# Designing a minibinder for a Zn-ribbon OB-fold protein

The target is a Zn-ribbon domain-containing OB-fold protein from Gammaproteobacteria.

Target sequence: MENSMETNYQEALEKGWAAPVAKDTFTFGEDGKPHFVASKCTHCGTAVFPAVLRCPNCFKADMTHTPLATGGELKSFTVVRQGSPDWKGDVPYIIAQVTTDDGVKILTQLLGCAPEQAEIGMRVETDVRPLFNDAEDRQVLGPVFIPA

Starting binder sequence: GRKYRVRIRFISTNGYLKDFIYEIVKYPIDEGFVRMVVTSVKKEGNKVYVDVDAEVDHDDEEIALEVLNDMVELFLEHLVFMGLKDVTKRIELQ

Backbone model:
Amino acid sequence: MENSMETNYQEALEKGWAAPVAKDTFTFGEDGKPHFVASKCTHCGTAVFPAVLRCPNCFKADMTHTPLATGGELKSFTVVRQGSPDWKGDVPYIIAQVTTDDGVKILTQLLGCAPEQAEIGMRVETDVRPLFNDAEDRQVLGPVFIPA
Amino acid sequence: GRKYRVRIRFISTNGYLKDFIYEIVKYPIDEGFVRMVVTSVKKEGNKVYVDVDAEVDHDDEEIALEVLNDMVELFLEHLVFMGLKDVTKRIELQ
């Protein structure tokens, strides 16, 4: 508990001590909580993650970035027990399909539970975690899900 | 609309390639535009090959293929995002 308060990923990103896994994939809200960032079509309302420039439903190039609800439901997952040769994170790890409470499908990691604890239908919430280190040995941060 | 069939081959040295691709096709980003199914998983030497058949439904062929290509590039970014780098792909219109 106290150790999580010592880790300020928002500050680390702002000061360049850490890097995001990809630009515009997450943001911190006014409450300090992380949110996945989707693109949402201003014409038909379709929202997708990661952000795209052209709507996959109506094909108009009129997308805006929108932060998503922090909560969601686990829809499927796979346990990866051996990473690629350059994988620096822990194994096993879980790749997970989550539908956010605002209905957007996200494929990313599920952390904070053992593989045998993951159950389809469980509640999850957004967090930001170090995923790996880059070539300059900086932490690369990405949005993930954890048990709610 | 008109239907276009595309074959996508993914190639990696990582044996978990198929598991990543299965998750991607199980819950596609947009269910109304494209339907995808894994049709083949092969190992040859140190490489794994996963073939996906995709069906795209749209009136304009050029736009449909452009959107599909953009979606495939997103899938490749997802693989890196989830720790599976060095995946190559080949796309063929059927």

Every structure and binding effect described here is computed, and none is measured.

## Round 1: F20Q

What happens when F20, in the binder's first helix, becomes glutamine?

Prediction: Binding weakens. F20 rests against target V80 and I95, whereas the variant cannot be placed reliably. A polar amide is probably a poor substitute for an aromatic ring on this hydrophobic patch.

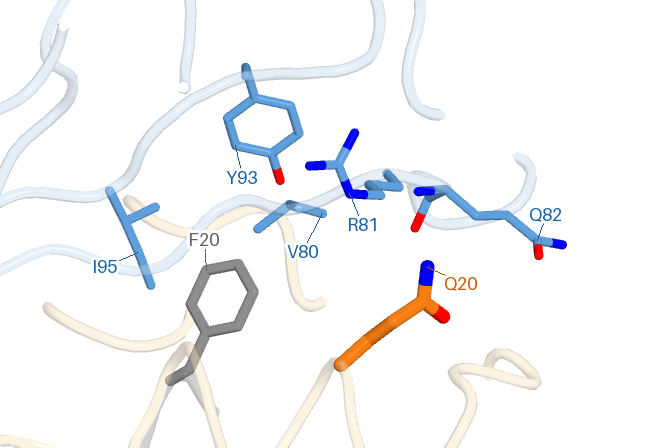
F20Q laid onto the earlier pose near target V80, Y93 and I95, with the old side chain gray, the new one orange and target residues blue. Dashes in these pictures mark polar contacts in a single prediction; the description keeps to bonds found in a majority of the models.

## Round 2: P28I and G83F

How do larger hydrophobic residues fare at these two binder loop positions?

Prediction: The pair ranks worse. P28 grazes target K105, and G83 grazes target S84 and W87; afterward, the binding arrangement is uncertain. Losing proline's rigidity or glycine's flexibility could disturb a loop, but their effects cannot be separated.

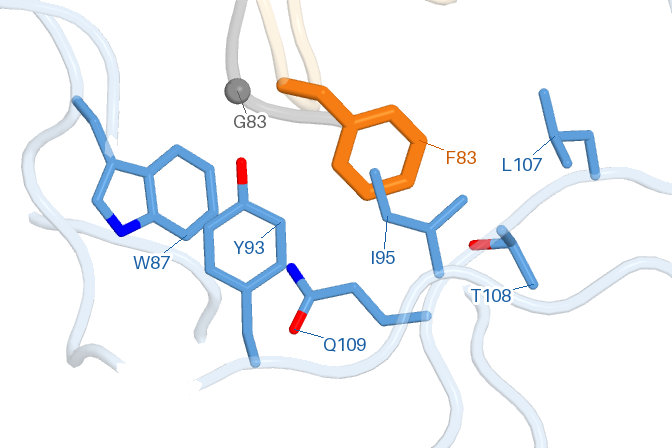
G83F with target W87, Y93, I95 and L107.

## Round 3: I63Y

Does tyrosine suit position 63 in the binder's second helix?

Prediction: Affinity falls. I63 lies against target F59, and no dependable pose emerges with tyrosine. Aromatic rings can pair well, but this one may be too bulky for the space.

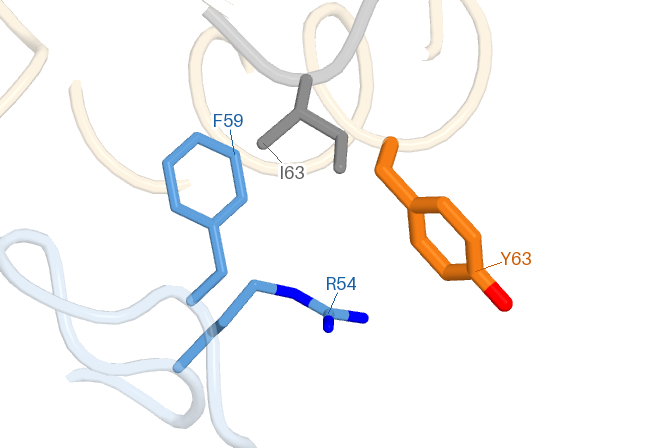
I63Y with target R54 and F59.

## Round 4: H58Q

What follows from putting glutamine at position 58 of the binder's third strand?

Prediction: Binding is weaker. H58 also leans on target F59, while the variant's placement is unclear. Histidine's compact, flat ring may provide a fit that a flexible amide lacks.

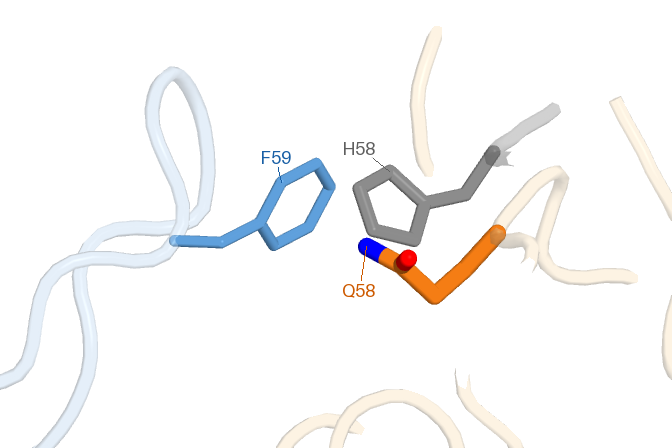
H58Q with target F59.

## Round 5: D19E

What does lengthening an acidic side chain in the binder's first helix do?

Prediction: The replacement strengthens binding, and D19E enters the running best. D19 only brushes target T78 and I95, and E19 has no consistent partner, so the benefit seems indirect. Glutamate generally favors helices more than aspartate does.

Nearby, binder Y27 gives up contact with target S76 and a backbone hydrogen bond to Q97, but gains packing on I106 and a hydrogen bond to the K105 backbone. Binder I29 also reaches target P56.

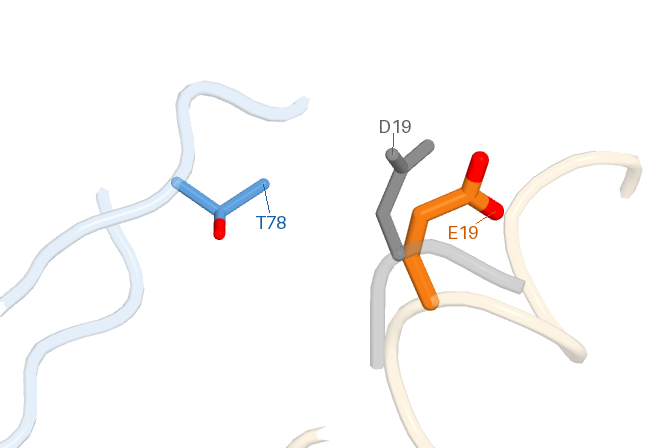
D19E with target T78.

## Round 6: G15F

What if the binder's loop residue G15 becomes phenylalanine?

Prediction: Affinity is essentially unchanged, and G15 stays. Neither residue engages the target steadily. Changes elsewhere may offset each other: binder H78 gains packing on target F49, for example, while binder V80 leaves target F132.

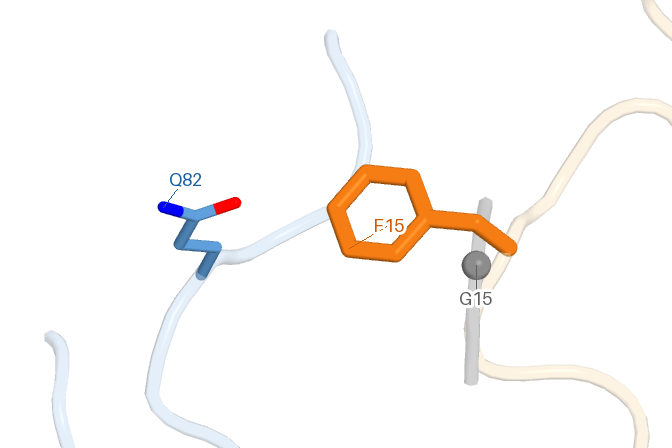
G15F with target Q82.

## Round 7: Y16Q and F81M

How does the binder respond to replacing aromatic residues in a loop and in its second helix?

Prediction: The variant ranks worse. Y16 packs against target V80 and Q82, which Q16 hardly reaches. F81 spreads across target V21, A22, T25, F49 and P50, whereas M81 keeps only F49. Binder Y27 also loses its hold on target K105 and I106. Reduced packing plausibly explains the decline, though neither replacement can be blamed individually.

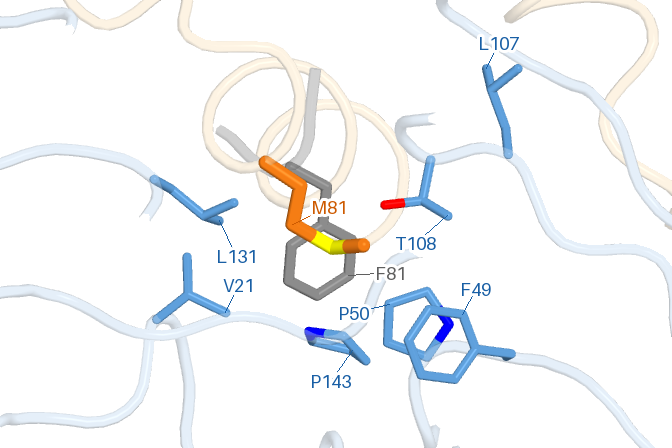
F81M with target V21, F49, P50 and L107.

## Round 8: D57I

What comes of exchanging an acid for isoleucine in the binder's third strand?

Prediction: Affinity is lower. Both residues merely skim target F59, so the added hydrophobic surface finds little to cover. Elsewhere, binder F81 trades target P50 for P143, and binder F20 and V80 lose target V80 and F132, respectively. The contacts at position 57 do not explain these shifts.

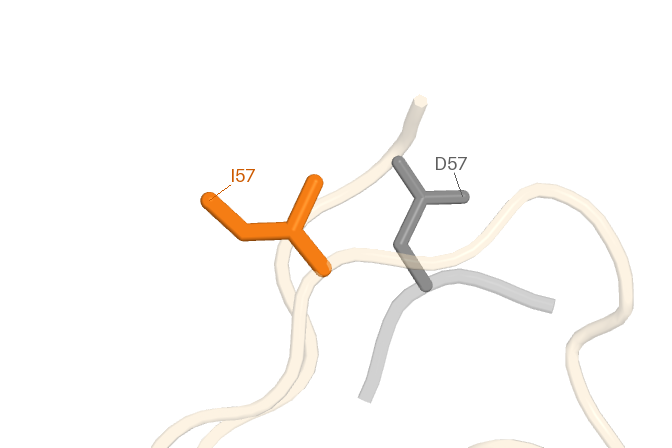
D57I, with no target residue close enough to be drawn.

## Round 9: V34T and H58Y

What do threonine in the binder's second strand and tyrosine in its third do together?

Prediction: Binding is far weaker. V34 has no regular target partner, H58 packs against target F59, and the variant has no trustworthy pose. Together with H58Q, this suggests that histidine fits position 58 particularly well, although V34T could also unsettle the binder's fold.

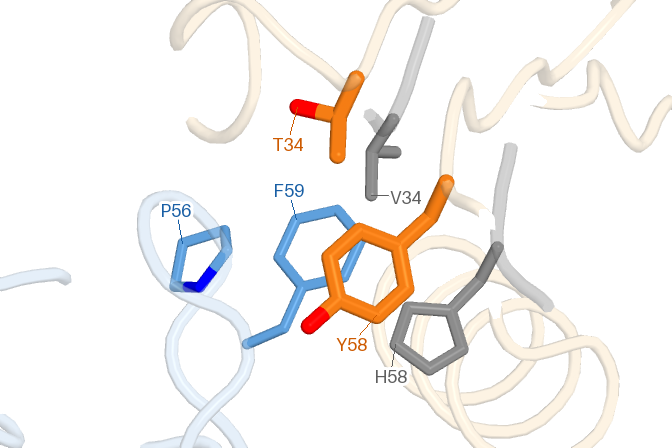
H58Y and V34T with target P56 and F59.

## Round 10: F81M and M82F

What happens when these neighbors in the binder's second helix swap side chains?

Prediction: Affinity rises, and both replacements join the running best. Compared with F81, M81 keeps target V21 and F49, loses A22, T25 and P50, and adds P143 and a backbone hydrogen bond to Q109. F82 retains M82's packing on target I95 and L107 and adds T108, though the backbone hydrogen bond to Y93 is absent in this model.

Farther away, binder N14 gains a hydrogen bond to target S84, binder D70 gains one to the target L53 backbone, and binder V67 meets target P56. F81M also appears in the lower-ranked pair of round 7, so its value may depend on its partner. A flexible methionine might leave room for the neighboring ring, but neither replacement is tested alone.

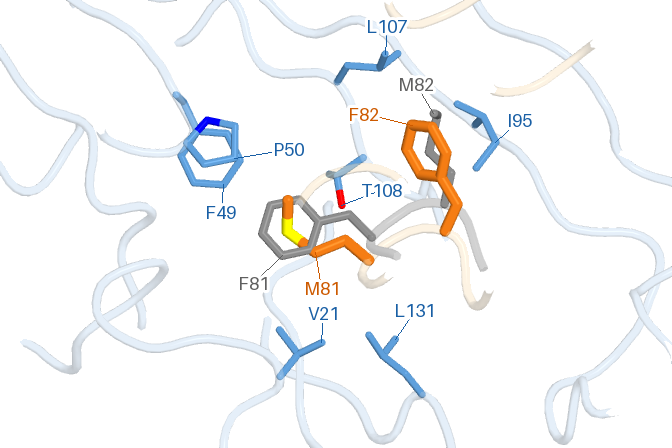
F81M and M82F with target V21, F49, I95, L107 and T108.

## Round 11: G32I and M71V

How do branched side chains fare in a binder loop and in the second helix?

Prediction: The pair ranks much worse. G32 makes no lasting target contact and M71 only grazes target V52, yet the variant cannot be positioned with confidence. The old contacts explain little. Isoleucine may strain the loop, or valine may destabilize the helix.

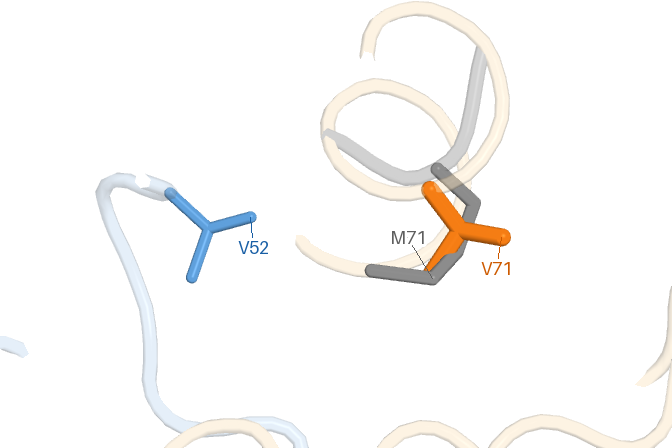
M71V laid onto the earlier pose beside target V52.

## Round 12: D57E and H78L

What results from a longer acid in the binder's third strand and leucine in its second helix?

Prediction: Binding is stronger, and both replacements carry forward. Like D57, E57 has only marginal contact with target F59. H78 packs on target P50 and L107, while L78 keeps just P50. Elsewhere, binder D30, F33 and M81 gain contact with target P56, N57 and T25, respectively. Leucine may suit the helix and the nonpolar proline surface, but the credit belongs to the pair.

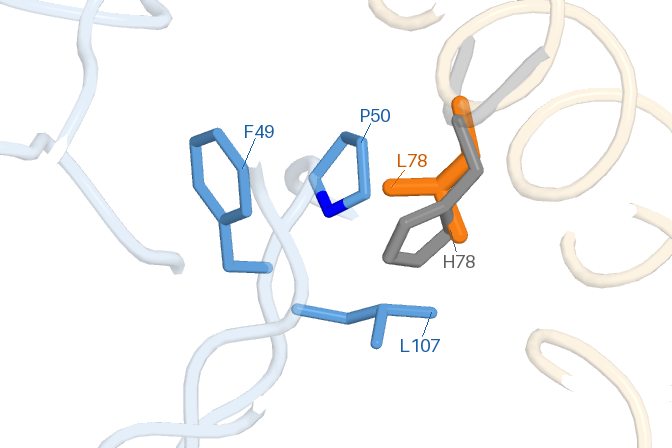
H78L with target F49, P50 and L107.

## Round 13: G15F

What does phenylalanine in this binder loop do in the current running best?

Prediction: This time, affinity falls. Position 15 still has no stable target contact with either residue. Binder D30 loses target P56, although other contacts appear, including binder M81 with target P50. These changes offer no clear explanation, but the comparison with round 6 suggests that the surrounding sequence matters.

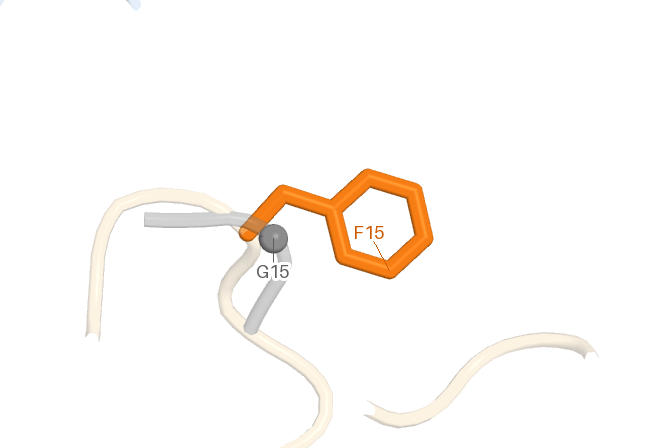
G15F, with no target residue near enough to be shown.

## Round 14: V67I and E77Y

What happens with two bulkier side chains along the binder's second helix?

Prediction: Affinity is far lower. V67 touches target R54, P56 and F59, but I67 loses P56. Y77 keeps E77's contact with target P50 and adds A22 and T25. The binder shifts, and its Y16, F20 and D30 lose target Q82, V80 and P56, respectively. The extra bulk may buy local contact at the expense of the wider fit.

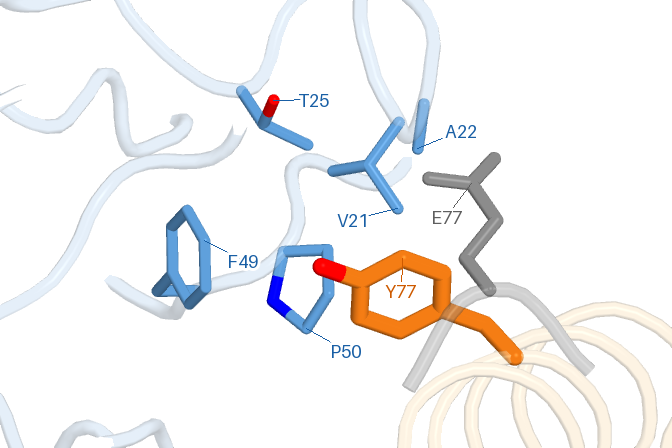
E77Y with target A22, T25, F49 and P50.

## Round 15: V34L and I63V

What about a larger residue in the binder's second strand and a smaller one in its second helix?

Prediction: The variant ranks about the same, and neither replacement is kept. L34 loses V34's faint contact with target P56, while V63 preserves I63's packing on target R54 and F59. Binder E31 gains a salt bridge to target K105, but binder D30 leaves target P56. Unlike tyrosine, a compact aliphatic residue appears tolerable at position 63.

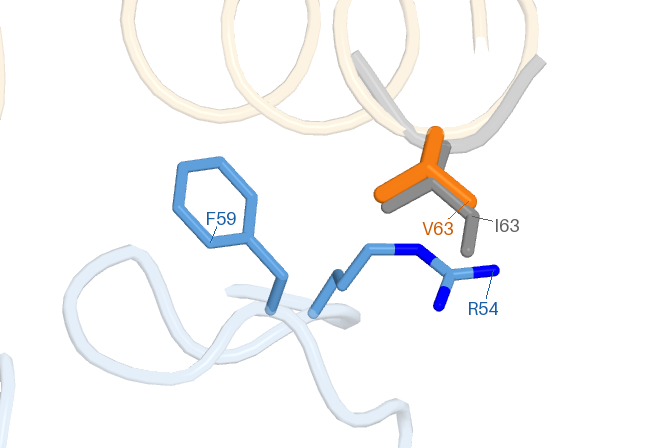
I63V with target R54 and F59.

## The final design

The overall best comes from round 12 and carries D19E, D57E, H78L, F81M and M82F. It ranks far better than the start, and its interface is predicted with confidence.

Final binder sequence: GRKYRVRIRFISTNGYLKEFIYEIVKYPIDEGFVRMVVTSVKKEGNKVYVDVDAEVEHDDEEIALEVLNDMVELFLELLVMFGLKDVTKRIELQ

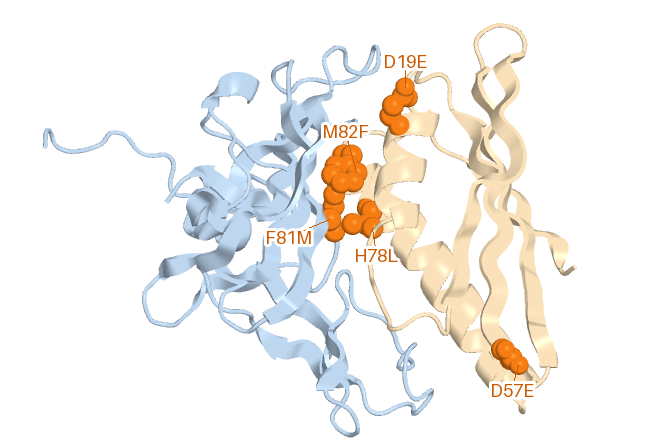
The whole final complex, with the target pale blue, the binder pale orange and side chains that differ from the start as orange spheres.

## What this target wants

The predictions favor broad hydrophobic coverage. Binder F20 covers target V80, Y93 and I95, while binder F82 meets target I95, L107 and T108. Beside that ring, the flexible binder M81 reaches target V21, T25 and F49, and binder L74 and L78 lie against target P50. Around target F59, the preferred binder residues are histidine at 58 and compact aliphatic side chains at 63 and 67.

Polar contacts complete the modelled interface. Binder E23 hydrogen-bonds to target T78, and binder Y27 to the target backbone at F49, K105 and L107. Binder E66 forms a salt bridge with target R54, while binder D70 bonds to the backbone there. Glutamate is favored at binder position 19 and, alongside L78, at 57, despite little direct contact.

The predictions discourage glutamine at binder positions 20 and 58, tyrosine at 63, isoleucine at 57 and added bulk at 67 and 77 together. They also counsel leaving binder glycines 15, 32 and 83 in place, since no variant that enlarges them ranks better.